# A minibinder against a Caballeronia tail assembly chaperone

A tryptophan, next to a proline at the start of a helix, marks the binding site on this tail assembly chaperone E/41/14-like protein from Caballeronia. The target sequence may represent just one domain.

Target: MSETKTFTLKKPVTIGKEDAARTFDQFVMREPIAGEFEEAEKLGRKYGYDVALVSIVSGVPVDAIDLMGVTMVDAAMDFVATFTPEDMGTASVQDEKRLELRVPAKIGSGDDAPTYAVMNLSEPTNLQRRKANEAGGPWATVVSLVSRNAQIPLGAVRSMCARDFLEASQFYAGFQRRHDANAND

Starting binder, 66 residues: MTPEERRKRRRRLFMRGSGLAIDLYSEGLSRAEVEREVREAIRDTADPEDVPYLVAVVERLIFPFD

Backbone model:
């Protein structure tokens, strides 16, 4: 069973008017998938990233999450953080990584969808890095880079669980950091 | 604190730092500007021993940038 957590509001929030009003008194969080991080950076341009991610993962409309107290959203993000690999703050020094997925990645939700249990990551080429950068955001770049580098369809990459996706992100970040951070210092 | 408590705290810091960095990037700040703003935002509110960790997270997250 996938781990979930229910957050119950002390004061329900309501969005909409009159007959279209909707009231929310709880929401459920779970481990995000890569596509949800990518979507949250886009929606977050209006609402902030944390509000956007909580909305996307919980399925509660973003306007309802936006009306909740800051500590509620923070608590939800603390739960999401439990799906972060332990060593995210350390540099990777690997030339290649055979990433064995905790949950097989797949296109769509059908039982017959193609699945991927392993992604073979390597040092990105300059072309792969340039094309991935055209994606328009940090998580979107990682999604595009994994897809191009491991030769996995975007839809499958977007289905990666957070822990697997963040391990891939950490692997690629190891090739960039020193050149970019110190280029003009 | 215990090693496990430190790891849990650092996971929370990673997730929150990532959100801050993404929000700053969305405002059009450069990598250097995001790094500066993250250092400013956490100087007064985070445990001093975690500041280098959060900075490193931001540097790794904004990969690459304009």
């Amino acid at each position: 069973m996938s781990e979930t957590k229910t957050f119950t509001l002390k004061k329900p929030v309501t969005i909409g008017k009159e007959d279209a009003a909707r009231t929310f008194d709880q929401f459920v969080m779970r481990e995000p998938i890569a596509g949800e991080f990518e979507e949250a950076e886009k929606l977050g341009r209006k609402y902030g990233y944390d509000v956007a991610l909580v909305s996307i993962v919980s399925g509660v409309p973003v306007d309802a999450i936006d009306l909740m107290g800051v500590t509620m959203v923070d608590a939800a993000m603390d739960f999401v953080a439990t799906f972060t690999p332990e060593d995210m703050g350390t540099a990777s020094v690997q030339d290649e990584k055979r990433l064995e997925l905790r949950v097989p990645a797949k296109i769509g939700s059908g039982d017959d969808a193609p699945t991927y249990a392993v992604m073979n990551l390597s040092e990105p080429t300059n072309l792969q890095r340039r094309k991935a950068n055209e994606a328009g955001g940090p998580w979107a770049t990682v999604v595009s880079l994994v897809s191009r580098n491991a030769q996995i369809p975007l839809g499958a990459v977007r289905s990666m669980c957070a822990r697997d996706f963040l391990e891939a992100s950490q692997f690629y970040a190891g090739f960039q950091r020193r050149h970019d951070a110190n280029a003009n210092d | 604190m215990t090693p496990e408590e430190r790891r849990k705290r650092r996971r929370r810091l990673f997730m929150r730092g990532s959100g801050l960095a993404i929000d700053l990037y969305s405002e059009g700040l450069s990598r250097a500007e995001v790094e500066r703003e993250v250092r400013e935002a956490i100087r007064d509110t985070a445990d001093p021993e975690d500041v280098p960790y959060l900075v490193a997270v931001v540097e790794r997250l904004i990969f690459p940038f304009d």

Nothing here has been made or tested, so all structures and binding effects are predictions.

The binder's helix 1 runs from the target's acidic D78 and E86 toward that tryptophan, W139, and nearby Y49. Helix 3 and the following loop reach the target's G89 and Q176. Every swap is in the binder, and each trial is compared with the best design so far.

## Around target D78 and G89

Trial 1 is R16E, at a helix 1 arginine that forms a salt bridge with target D78. The swap is computed to be unfavorable. Glutamate finds no steady partner, and although binder S26 gains contact with target R45, losing the charge pair probably matters more.

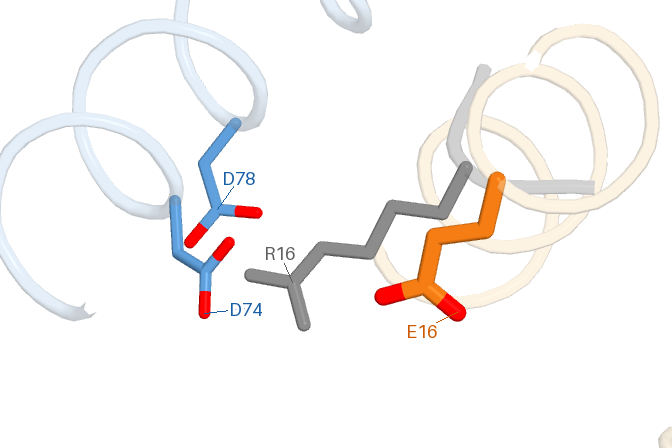
R16E near target D74 and D78, with the old side chain gray, the new one orange and target residues blue. Here and below, any dashes link polar atoms that lie close in one sampled model; some don't hold up in repeat predictions, and the text doesn't count them.

Trial 2, A56M, lengthens a helix 3 residue that has no steady target contact. Predicted affinity is essentially unchanged, and alanine stays. Methionine reaches target G89 while binder R60 leaves target A173, so gain and loss may cancel.

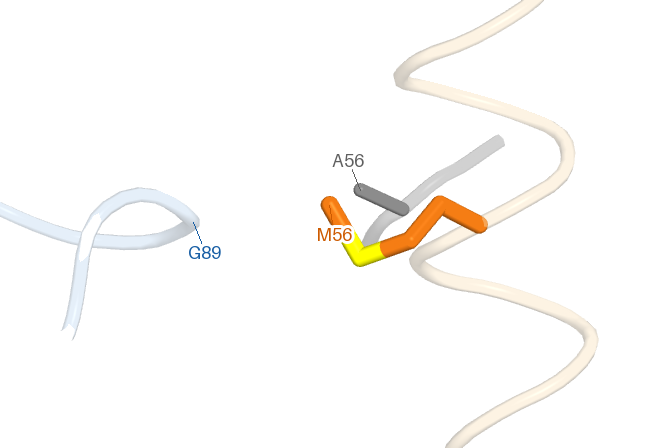
A56M near target G89.

In trial 3, Y53M replaces a helix 3 tyrosine resting on target G89. This is expected to enhance affinity and is carried forward. Methionine keeps the contact, and its flexibility may suit the exposed glycine backbone better than a rigid ring. Elsewhere, binder D23, L61 and I62 gain target G48, S169 and P138, respectively, while binder R7 loses its salt bridge to E86 and R11 its hydrogen bond to the T84 backbone.

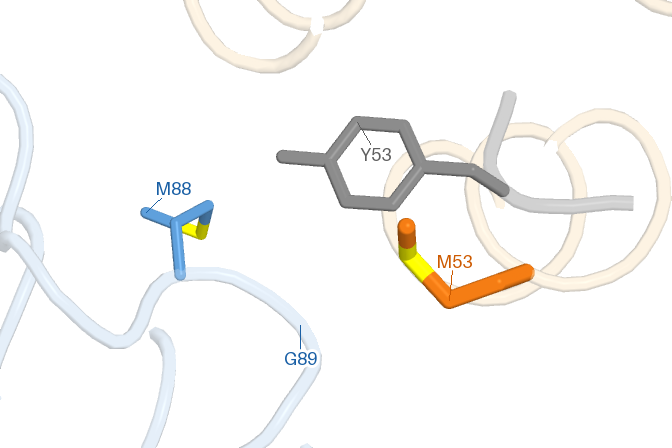
Y53M beside target M88 and G89.

## Around target Y49, W139 and Q176

Trial 4 makes D23V in helix 1, where aspartate lies against target G48 and Y49 and hydrogen-bonds to the Y49 backbone. The result is computed to be strongly unfavorable, and the binder cannot be placed reliably. Valine's side chain cannot make that bond, which may anchor the helix.

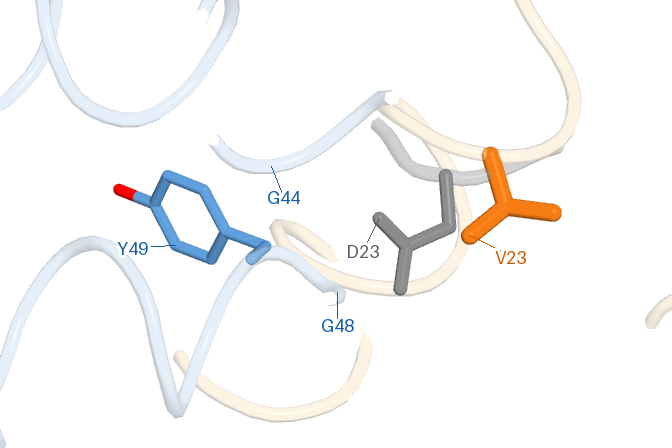
D23V near target G44, G48 and Y49.

Trial 5 pairs I22E with Y25F in helix 1. The isoleucine nestles among target E41, Y49 and W139, and the tyrosine covers target P138. Together they are expected to reduce affinity. F25 keeps its contact, but E22 trades W139 for P138 and sits near the like charge of E41. Repulsion is plausible, though neither swap is tested alone.

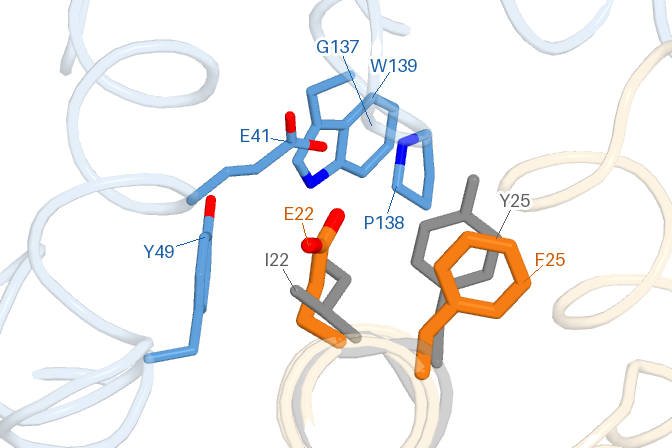
I22E and Y25F with target E41, Y49, P138 and W139.

Trial 6 combines I22L and D23T, changing both the isoleucine against target W139 and the aspartate bonded to target Y49. A large loss of affinity is expected. No dependable binding arrangement emerges. Removing the carboxylate could be enough, as with D23V, so leucine's effect remains unknown.

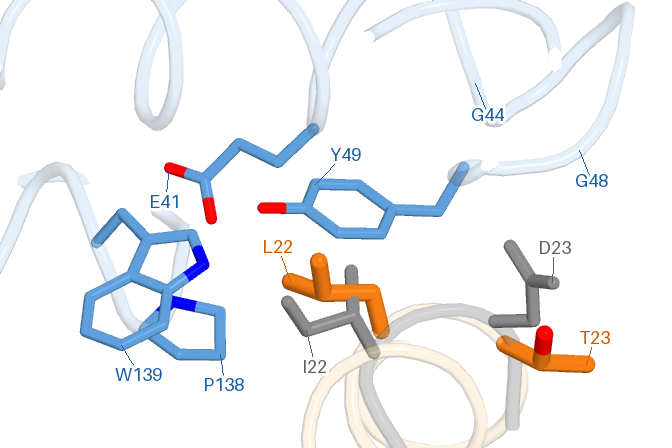
I22L and D23T near target E41, G48, Y49 and W139.

Trial 7 changes the same isoleucine with I22F and adds F63L, at a loop residue that only grazes target Q176. The pair is computed to be highly unfavorable. L63 remains marginal, while F22 loses W139 and gains target G44 and P138, and binder D23 slips off target G48. The ring may fit poorly here, although F63L could contribute.

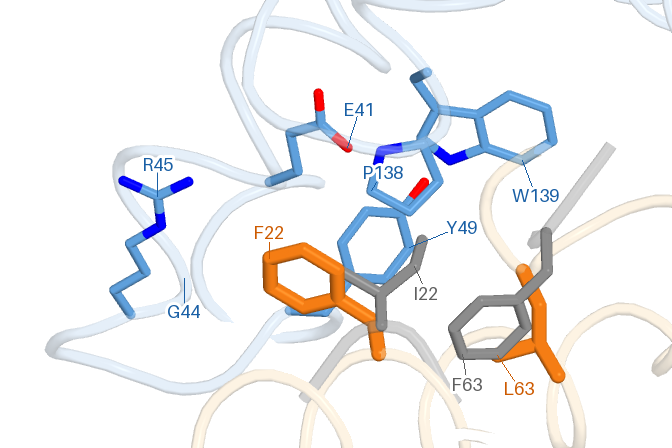
I22F and F63L, with target E41, G44, Y49, P138 and W139 shown.

In trial 8, E59R reverses the charge of a helix 3 residue with no lasting target partner. The swap is expected to reduce affinity. Arginine merely brushes target Q176 and D185, and binder L61 loses target S169. These changes offer no firm explanation.

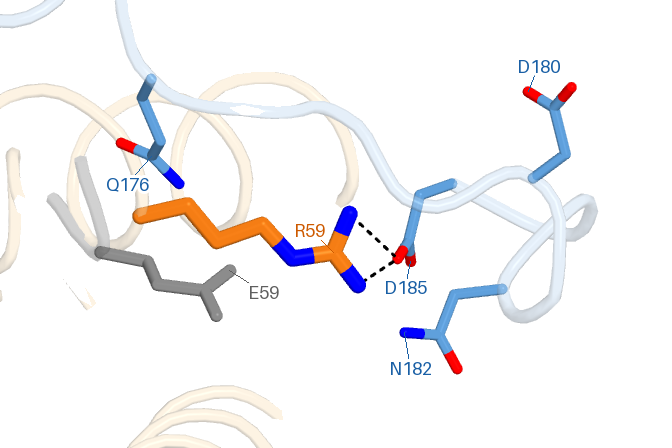
E59R near target Q176, D180, N182 and D185.

Trial 9 joins I22K, again at the isoleucine among target E41, Y49 and W139, to S26N, at a helix 1 serine skimming target E41 and R45. Affinity is expected to fall sharply. K22 keeps Y49 and W139 but loses E41 despite its opposite charge, and N26 settles against R45. A charge may be poorly tolerated between the aromatic rings, but the swaps cannot be separated.

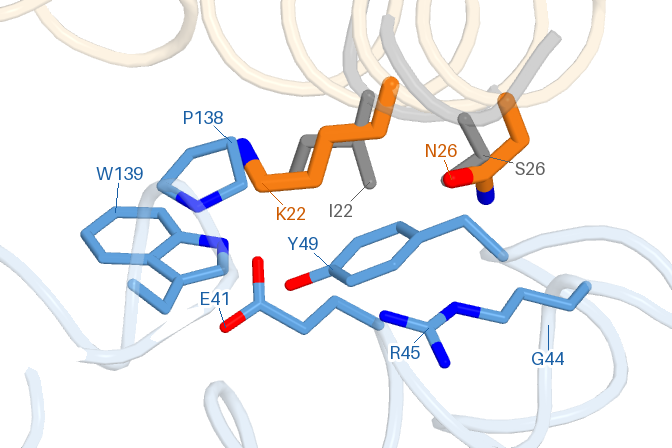
I22K and S26N with target E41, R45, Y49 and W139.

## Along the binder's first helix

Trial 10 brings R11Q and S18V. The arginine touches target A81 and E86 and hydrogen-bonds to T84, while the serine has no steady contact. The combination is computed to be favorable, and both swaps join Y53M in the best design so far. Q11 lies against A81 and T84, and V18 meets target W139. Covering more of the tryptophan with nonpolar surface is a plausible benefit, though either swap may be responsible.

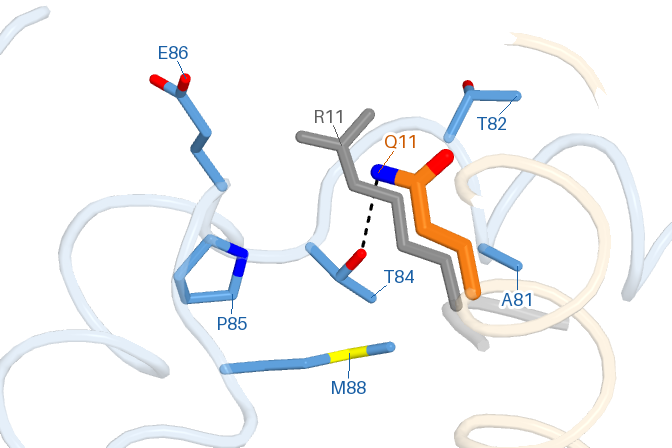
R11Q near target A81, T84 and E86.

Trial 11 tries Q11K, at the glutamine on target A81 and T84, with Y25W, at the tyrosine on target P138. The computed effect is about neutral, and neither is kept. K11 adds a salt bridge to E86 and a hydrogen bond to the T84 backbone, and W25 extends over target G136 and G137. Binder D23 loses its packing against Y49, which may offset these additions.

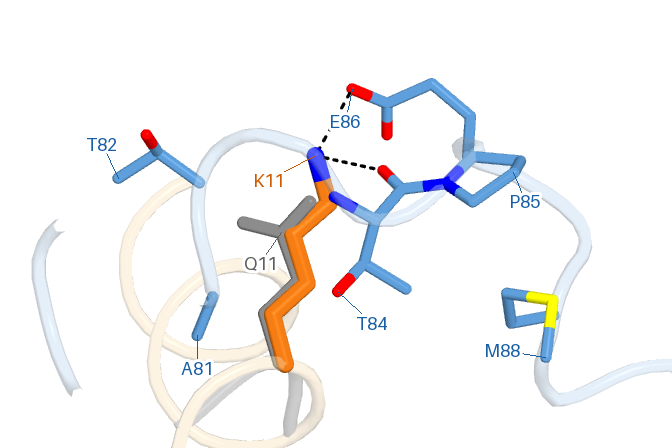
Q11K beside target A81, T84 and E86.

Trial 12 combines M15Y with R31H. The methionine sits on target M77, V80 and A81, and the helix 2 arginine forms a salt bridge with target D180. This is expected to reduce affinity greatly. Y15 leaves M77 and reaches target F37 and L166, H31 has no steady partner, and binder F14 and D23 lose packing against T84 and Y49. Tyrosine's bulk may shift the helix, but the lost bridge could also matter.

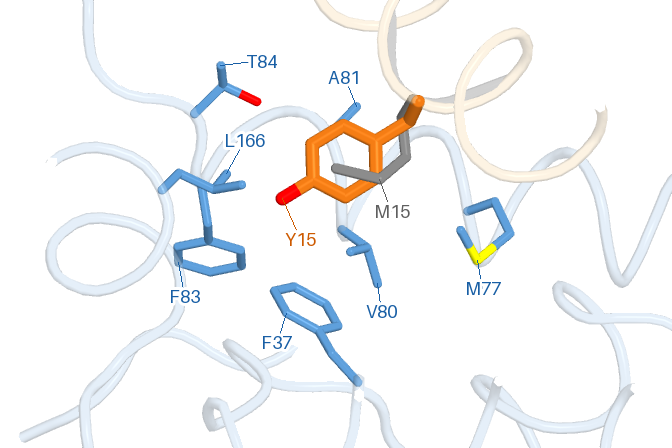
M15Y among target F37, M77, V80, A81 and L166.

Trial 13 applies R12K and Y25S to residues contacting target D78 and P138, respectively. Little change in affinity is expected, and the pair is dropped. K12 still touches D78, while S25 loses P138 and binder I22 loses target E41. The ring at position 25 therefore seems dispensable.

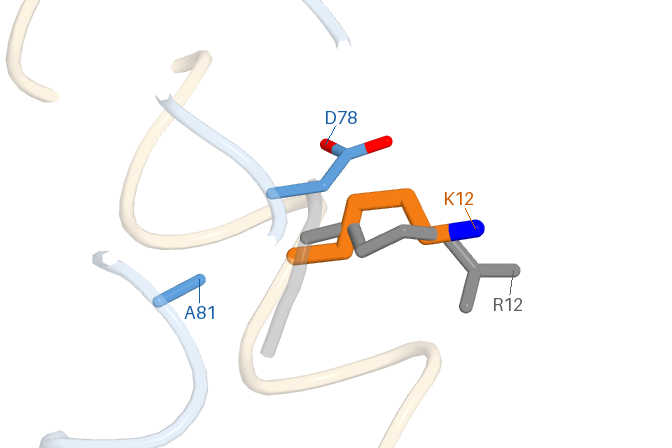
R12K near target D78 and A81.

## The binder's third helix and tail

In trial 14, E59W replaces the glutamate with no steady partner, and L61R replaces the leucine on target S169. The two are computed to be unfavorable. W59 only skims target Q176 and D180, while R61 keeps S169 and adds Q170. Binder D23 loses packing against Y49. Since E59R also fares worse, glutamate may help in a way the contacts do not show.

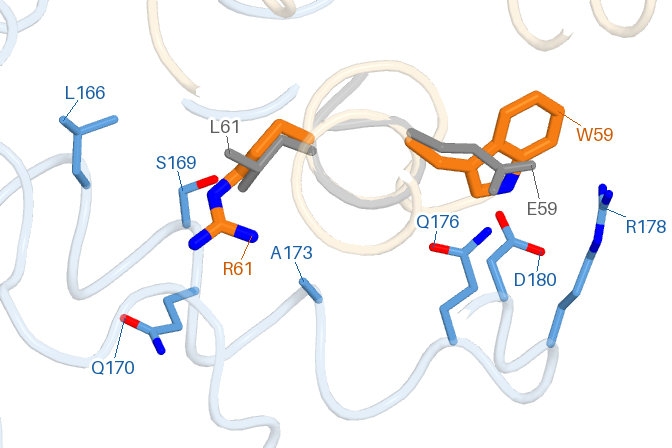
L61R and E59W near target S169, Q170, Q176 and D180.

Trial 15 pairs R10L, at a helix 1 arginine without steady target contact, with F65Y, at a tail residue on target R129, N133 and L145. The computed outcome is roughly neutral, so neither is retained. L10 just reaches target M88, and Y65 keeps R129 and N133 but loses L145. These small shifts apparently matter little or balance out.

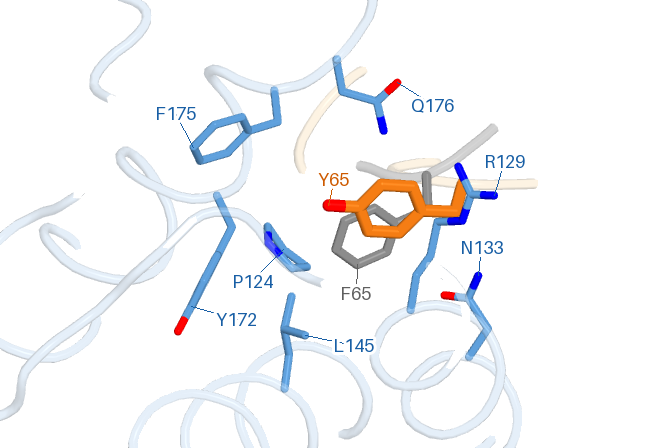
F65Y near target R129, N133 and L145.

Trial 16 makes R60K and I62V. The arginine lightly touches target A91, A173 and R177, and the isoleucine rests on target P138. Affinity is expected to be enhanced, and both swaps are kept. K60 lies against target Q176 and makes a backbone hydrogen bond with it, while V62 retains P138. Binder R31 also bonds to Q176, and F14 and M53 gain target L166 and T90, though D23 loses packing against Y49. The smaller side chains may let the binder settle closer, but their separate effects are unknown.

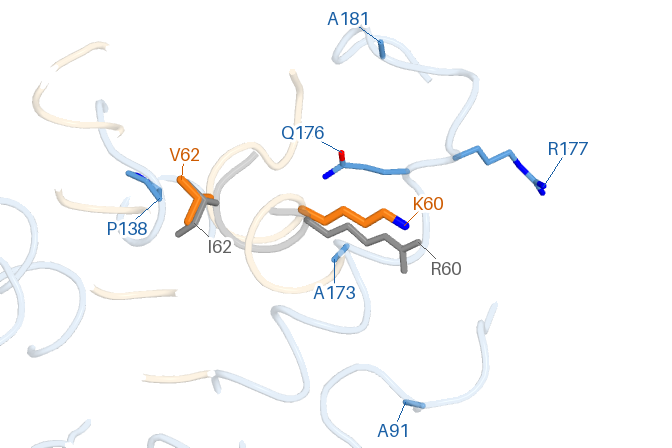
R60K and I62V near target A91, P138, A173, Q176 and R177.

## The whole interface

The best design overall comes from trial 16 and carries R11Q, S18V, Y53M, R60K and I62V. It is computed to be far more favorable than the start, and its interface is predicted with confidence.

Final binder: MTPEERRKRRQRLFMRGVGLAIDLYSEGLSRAEVEREVREAIRDTADPEDVPMLVAVVEKLVFPFD

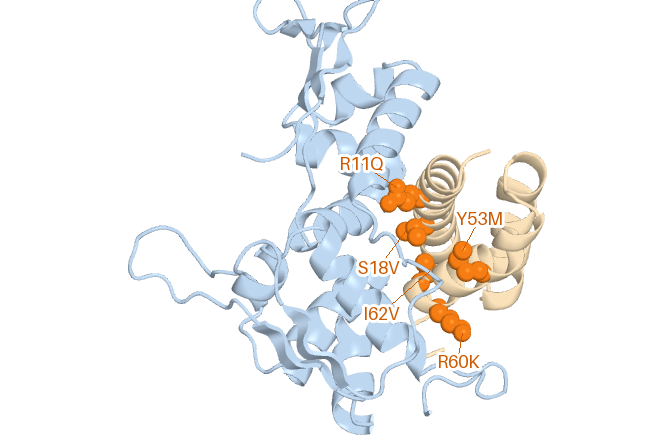
The final complex, with the target pale blue, the binder pale orange and side chains that differ from the start as orange spheres.

The predictions favor aliphatic side chains at binder positions 18 and 22 against target W139, an aspartate at 23 bonding to the target's Y49 backbone, and an arginine at 16 paired with target D78. They also favor methionine at 53 over target G89. The best model keeps M15 on the target's M77, V80 and A81 patch, with F14 and Q11 alongside. It surrounds target Q176 with hydrogen bonds from binder R31, K60, F63 and P64, mostly involving backbone.

Binder positions 10, 12, 25, 56 and 65 appear more tolerant, and extra contacts alone do not ensure a predicted gain. The predictions argue against removing D23, reversing the charge at 16 or replacing E59. Charged or aromatic residues at 22, tyrosine at 15, histidine at 31 and arginine at 61 are also suspect, although each appears only alongside another swap.